# Reshaping a minibinder against Mlr6145

The binder covered a largely hydrophobic, helical surface of Mlr6145, a protein from Brucellaceae, together with the target's C-terminal tail. It was a 64-residue minibinder that made contact mainly through its first and third helices.

Target sequence: MSVQSIIDSVALKTGIDSAVAERVAGIMFSVVQHERPDLAARLFDKIPGAAELANANDVMARSTEGGLLSWVANAAGSVAGERIGALLKGLAALKAIGLTMEQIRQVGLHALSHIRELDDLLADEIKEHFRKLKARFGL

Starting binder: SIENWTPEDLKDKDKIAIAAAAAYIEKNGPGLPPSEKLRIVKKYRKAAKGMTLKELFKLYMKLI

Co-folded model of the target and the binder:
């Protein structure tokens, strides 16, 4: 299963434009990579092209928003915690694309469904990671 | 509260406060002078000390 087949399936199921779905998937993979690199390594081994897509949409490398946060962090102390910083920037990037929280949830559910077909345990671990974040932050 | 006593929670609150201030600035004053942007960041960081993680994250989600 290639990353392109996941993108095409998610775009079809959610009604989101394919180019937008590609960016969304890249952002989501980038967040997983920064929060749980151990899980991301397993995921990328099973989905050819996913690592490249995550790197192309690296939420921690965005210069425009990262530029503002970077100069603020230098003046006020570090803001760049890889885990929480990636989540915050990922949500901001998804919102900036114009997705509603419902659309983000649906994309996540469809992506998780594809991951479950590849590795049921990996899907459970990813699901549990985000469940803990939602509980901690009140999502 | 217990959140104010753990170093991890205090660190996460400060990061969310800075991100919230950045989101506010992006929408309301991207052209503001750096001194005003820093003042806004300091205001958000100060306000966050009186908030829980959940309250602060909710604020961030409203701002982005």
């Amino acid at each position: 299963m290639s990353v392109q087949s996941i993108i095409d399936s998610v775009a079809l199921k959610t009604g989101i434009d394919s180019a937008v779905a590609e960016r969304v998937a890249g952002i989501m993979f980038s967040v997983v990579q920064h929060e749980r690199p151990d899980l991301a390594a397993r995921l990328f081994d099973k989905i050819p092209g996913a690592a490249e897509l995550a790197n192309a949409n690296d939420v921690m490398a965005r210069s425009t928003e990262g530029g503002l946060l970077s100069w603020v962090a230098n003046a006020a102390g570090s803001v760049a915690g890889e885990r929480i910083g990636a989540l915050l920037k990922g949500l901001a990037a998804l919102k900036a694309i114009g997705l509603t929280m419902e659309q983000i949830r649906q994309v996540g559910l469809h992506a998780l469904s594809h991951i479950r077909e590849l590795d049921d345990l990996l899907a459970d671990e990813i699901k549990e990671h985000f469940r803990k974040l939602k509980a901690r932050f009140g999502l | 509260s217990i959140e104010n006593w753990t170093p991890e929670d205090l660190k996460d609150k400060d990061k969310i406060a800075i991100a919230a201030a950045a989101a506010y600035i992006e929408k309301n004053g991207p052209g503001l002078p750096p001194s005003e942007k820093l003042r806004i960041v300091k205001k958000y960081r100060k306000a966050a000390k009186g908030m829980t993680l959940k309250e602060l994250f909710k604020l961030y989600m409203k701002l982005i």

Every structure and binding verdict here came from computation, and none from experiment.

In the starting model, binder helix 1 ran from target R136 past I84 and L88 to V72 and L69. Helix 3 and the end of the chain lay against target F137, L88, L91 and M101. Each candidate was made from the incumbent, the best design so far, and compared with it. Substitutions always refer to the binder.

## Helices 1 and 3 around target L88

R45Y/Y60E/I64W ranked far lower than the starting design and gave no reliable bound model. Binder R45 had made no steady contact, but Y60 had packed against target L88 and hydrogen-bonded to its backbone, while I64 had rested on target L91, A92 and K95. A charge beside leucine or an oversized ring at the chain's end could each have been responsible.

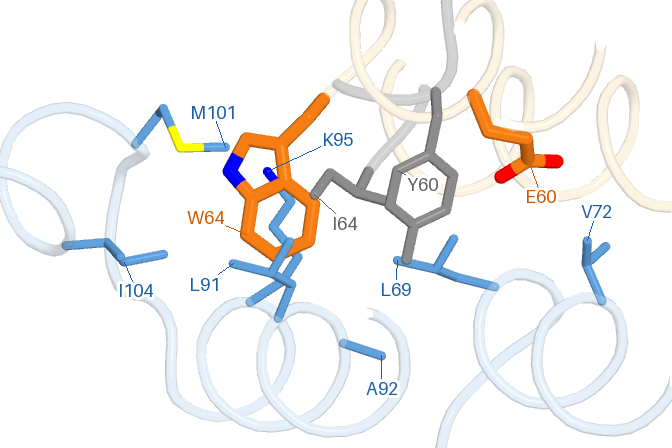
I64W and Y60E near target L91, A92 and K95, with old side chains in gray, new ones in orange and target residues in blue. Dashes in these pictures mark polar contacts in a single prediction; the text goes by what most predictions agree on, which may be fewer bonds.

K15F/A22R was predicted to be neutral and was not kept. The binder's new phenylalanine lay across target G81, I84, G85 and L88, where lysine had touched V79 and I84. Its R22 only grazed the target, whereas alanine had packed on target L68 and L69, so a gain and a loss may have cancelled.

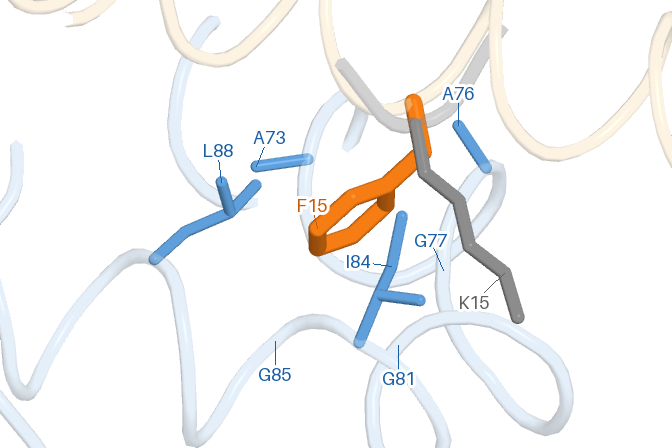
K15F beside target G81, I84, G85 and L88.

F57M/M61I was predicted to strengthen binding and became the incumbent. Binder M57 kept the phenylalanine's contacts with target L88, F137 and L139 but gave up L87 and L91. Binder I61 stayed on target M101, left L91 and gained a backbone hydrogen bond to K95. A flexible methionine may have let helix 3 settle better, though neither substitution was tested alone.

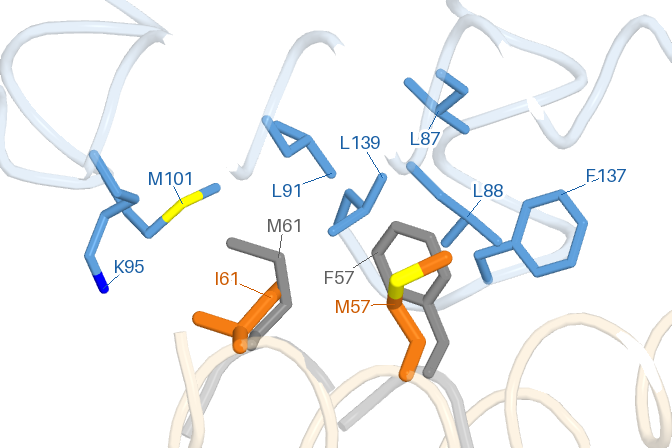
F57M and M61I among target L88, L91, K95, M101 and F137.

D12E/M57Q/Y60L ranked far lower, with no dependable placement on the target. Binder D12 had formed a salt bridge with target R136, and M57 and Y60 had both packed on target L88. Glutamine put a polar amide into a hydrophobic site, and leucine lacked the tyrosine's hydroxyl; either could plausibly have unseated the helix.

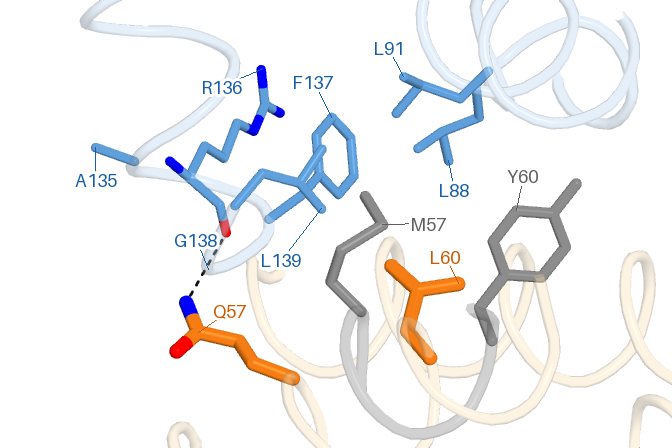
M57Q and Y60L near target L88, L91, F137 and L139.

## Target R136, L69 and the neighboring edges

D9A/A22H left predicted affinity about the same and was set aside. Binder position 9 lost its salt bridge to target R136, while H22 packed on target L69, which alanine had only brushed in the incumbent. Either that bridge mattered little, with binder D12 still paired to the arginine, or the histidine compensated.

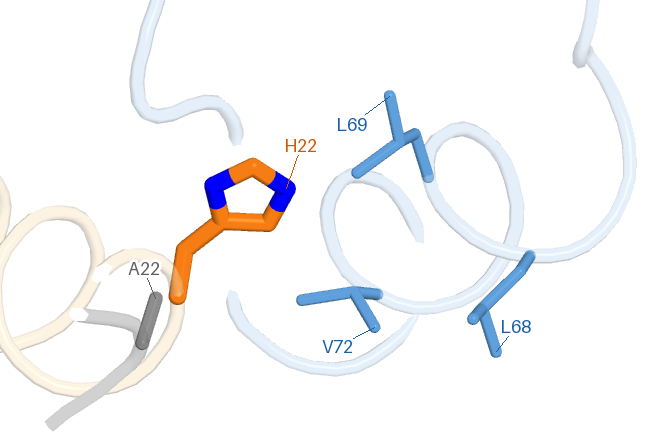
A22H beside target L68, L69 and V72.

Predicted affinity was lower for D12N/E26K. Binder N12 packed on target I84 but lacked the aspartate's salt bridge to R136 and its contact with F137. Binder K26 moved from slight contact to packing on target L69. Losing the charge pair was a likely cost, although the hydrogen bond from binder I61 to target K95 also disappeared.

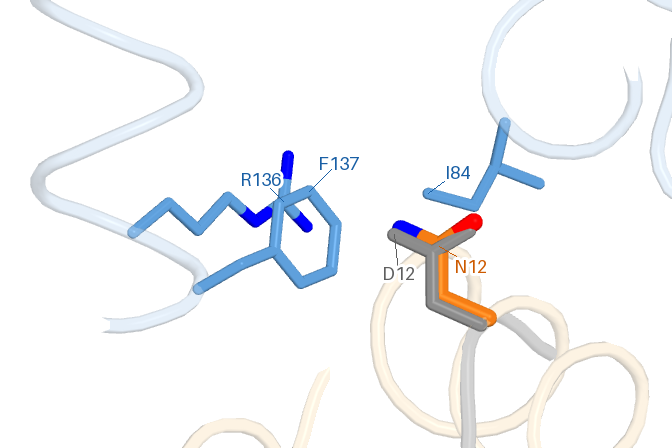
D12N with target I84, R136 and F137.

A22F/L53E was predicted to be deleterious. Binder F22 packed more fully than alanine on target L68 and L69. Binder E53 stayed against target F137 and replaced the leucine's packing on R136 with a salt bridge, while the bridge from binder D9 was lost. The acids may have competed for one arginine, and a carboxylate probably suited the neighboring aromatic ring poorly.

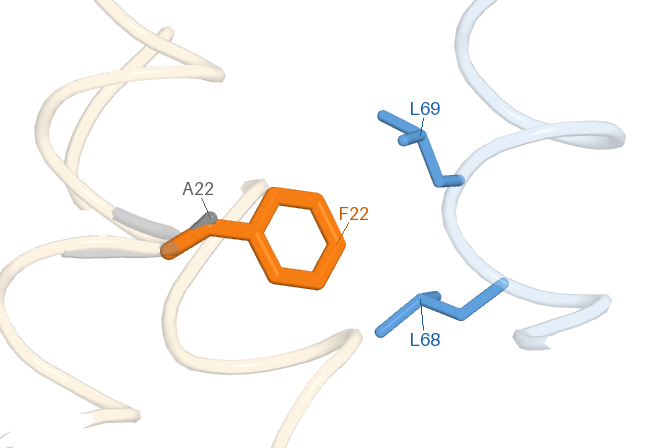
A22F against target L68 and L69, with the old binder laid onto the new pose.

## Helix 3 and the target's tail

L53F/I61V ranked much lower. Binder F53 kept contact with target F137 but lost R136, and binder D12 no longer packed on F137. Binder V61 retained the isoleucine's contacts with target K95 and M101. The larger ring may have disturbed the fit at the tail, but these modest changes did not explain so large a drop.

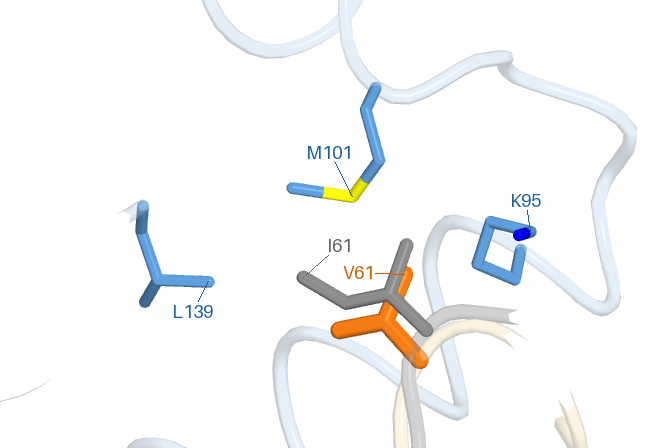
I61V near target K95, M101 and L139.

D9L/I61F was predicted to weaken binding. Binder L9 gave up the salt bridge to target R136, while F61 kept the isoleucine's contacts and added packing on target K95 and I104. Since the same bridge had been lost with D9A at no net cost, the bulky ring was a reasonable suspect despite its broader contact.

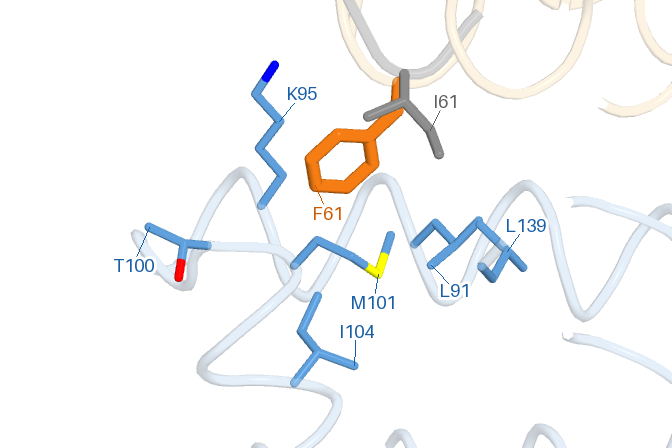
I61F among target K95, M101 and I104.

A19K/K54Q ranked far lower and yielded no trustworthy complex. Binder A19 had sat just within reach of target L69 and L88, and K54 had lain along target R136, F137 and G138. Lysine at 19 may have brought charge too close to the leucines, or glutamine may have covered the tail less well.

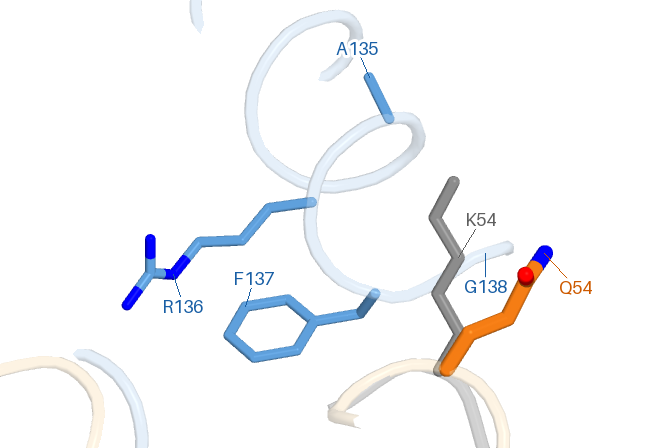
K54Q near target R136, F137 and G138, with the variant laid onto the earlier design's pose.

For E8I/L53G, predicted affinity was much lower. Binder I8 packed on target R136, which glutamate had only skimmed, but G53 lost the leucine's packing on R136 and scarcely reached F137. The binder shifted, pulling its I16 off target L88 and bringing its K15 near the like-charged R136. Glycine removed a hydrophobic side chain and tends to loosen helices, which could account for the movement.

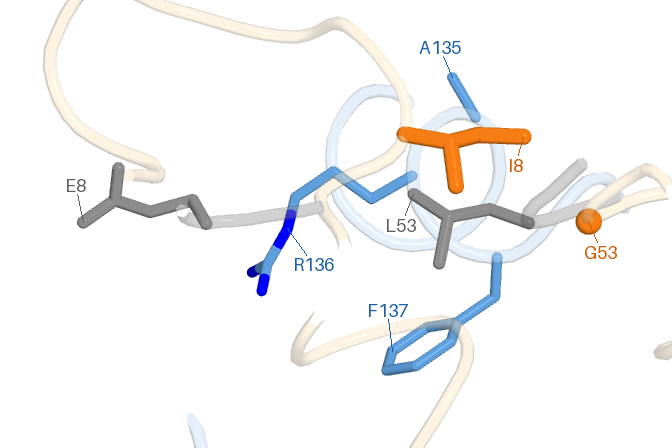
L53G and E8I around target A135, R136 and F137.

## Helix 1 along target I84

E8D/K15V was predicted to be beneficial and took over as the incumbent. Where glutamate had hardly touched the target, binder D8 formed a salt bridge with target R83 and a backbone hydrogen bond with R136. Binder V15 added target A80 and G81 to the lysine's contact with I84, and binder D12 also paired with target R83. Exchanging a positive charge for a compact hydrophobe may have helped the acids approach this basic patch.

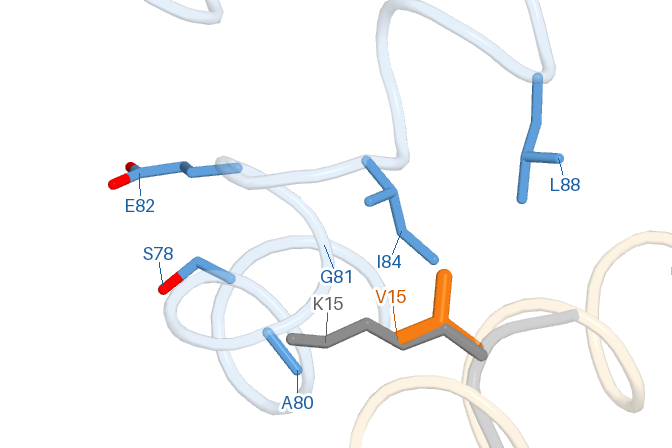
K15V against target A80, G81 and I84.

K11A/I16F/I61V ranked lower. Binder position 11 lost its contact with target A80, and binder D12 lost its bridge to target R83. Binder F16 touched the same target residues as isoleucine (I84, L88 and F137), and V61 stayed on target M101. Valine at 61 had now appeared in two lower-ranked candidates, suggesting it underfilled the site, though it was never isolated.

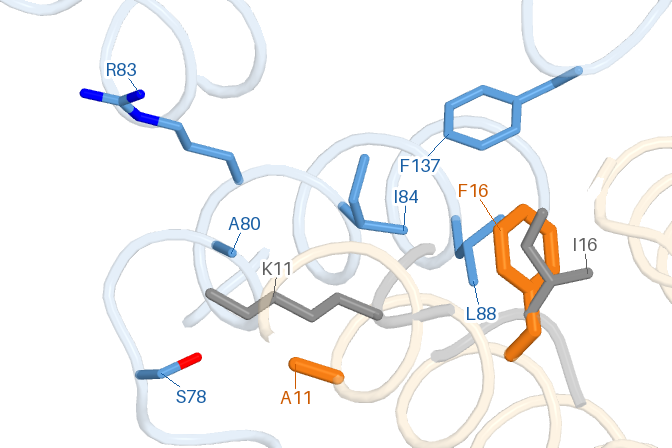
I16F and K11A near target A80, I84, L88 and F137.

V15I/A19H/P33S had higher predicted affinity and was carried forward. Binder H19 packed on target L88 and K89, where alanine had only grazed L88. Binder I15 kept target I84 but left A80 and G81, and loop position 33 made no steady contact before or after. Filling space beside target L88 with a largely uncharged ring was the most visible gain, although all three substitutions could have contributed.

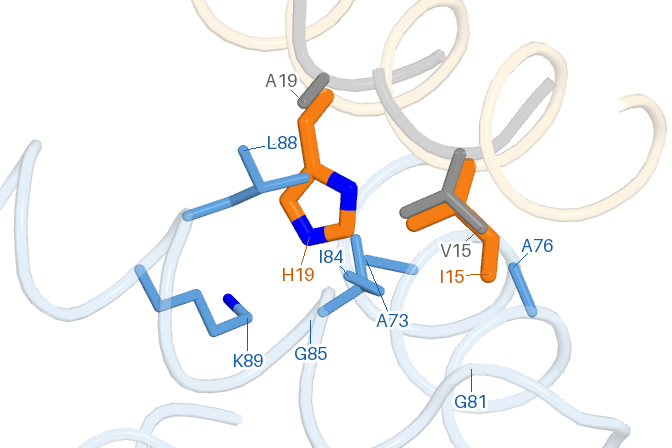
V15I and A19H alongside target I84, L88 and K89.

## The binder's C-terminus and outer rim

D9R/I61R/I64V was predicted to weaken binding greatly. Binder R9 lost the salt bridge to target R136, and R61 only brushed target K95 and M101, which isoleucine had engaged. Binder V64 kept target A92 but lost L91 and K95. The pose shifted, and helix 1 lost packing on target V72, I84 and L88. Both arginines replaced residues next to positive target side chains, so repulsion probably added to the lost packing.

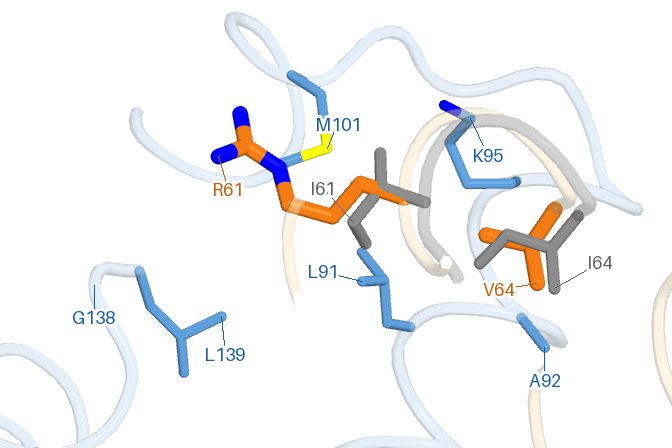
I61R and I64V near target L91, A92, K95 and M101.

E26Q/P34L ranked about level with the incumbent, which stayed in place. Neither binder position had made steady contact before; now Q26 packed on target L69 and L34 on target W71, while binder I61 lost its hydrogen bond to target K95. Extra contact at this rim brought no net predicted gain.

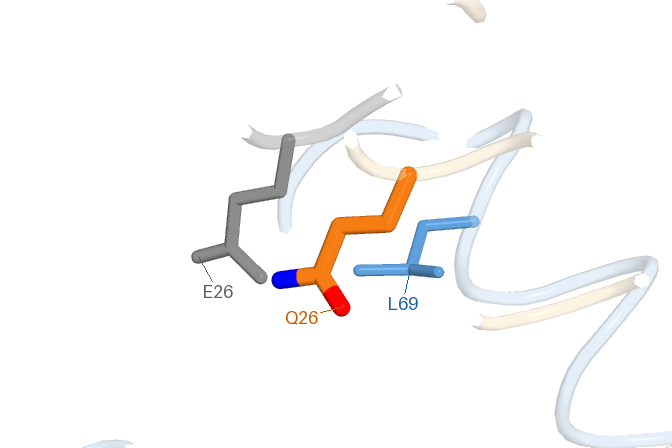
E26Q beside target L69.

## The interface as a whole

The best design carried E8D, K15I, A19H, P33S, F57M and M61I, and ranked far higher than the start, with a confidently modelled interface.

Final binder: SIENWTPDDLKDKDIIAIHAAAAYIEKNGPGLSPSEKLRIVKKYRKAAKGMTLKELMKLYIKLI

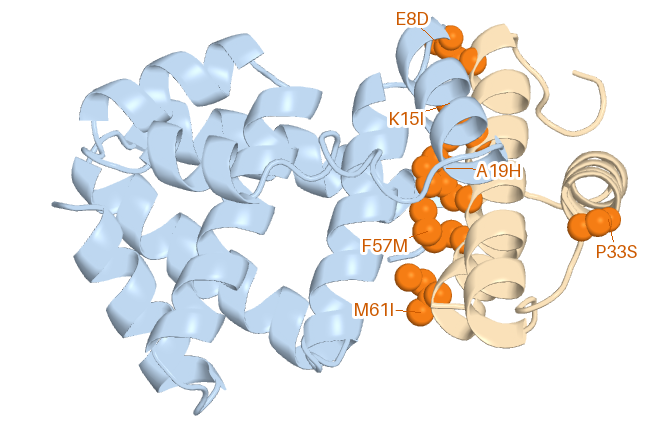
The final complex, with the target in pale blue, the binder in pale orange and side chains that differ from the start as orange spheres.

The predictions favored a well-fitted hydrophobic center around target L88 and F137. On binder helix 3, that meant leucine at 53, methionine at 57, tyrosine at 60 with its hydrogen bond, and isoleucines at 61 and 64 toward target M101, L91 and K95. Binder K54 lay along the target's tail. On helix 1, they favored branched hydrophobes at 15 and 16 against target I84 and L88, with histidine at 19.

Acidic residues suited the patch around target R136, especially binder D12. The bridge from binder D9 looked more dispensable, and that from D8 to target R83 was not a steady feature of the final model. Additional packing toward target L69 and W71 earned no net improvement.

Because substitutions came in groups, the cautions remain inferences. The predictions disfavored polar or charged replacements at binder positions 53, 57 and 61, larger or smaller side chains at 53, 61 and 64, loss of the tyrosine at 60, and new positive charge facing target R136 or K95.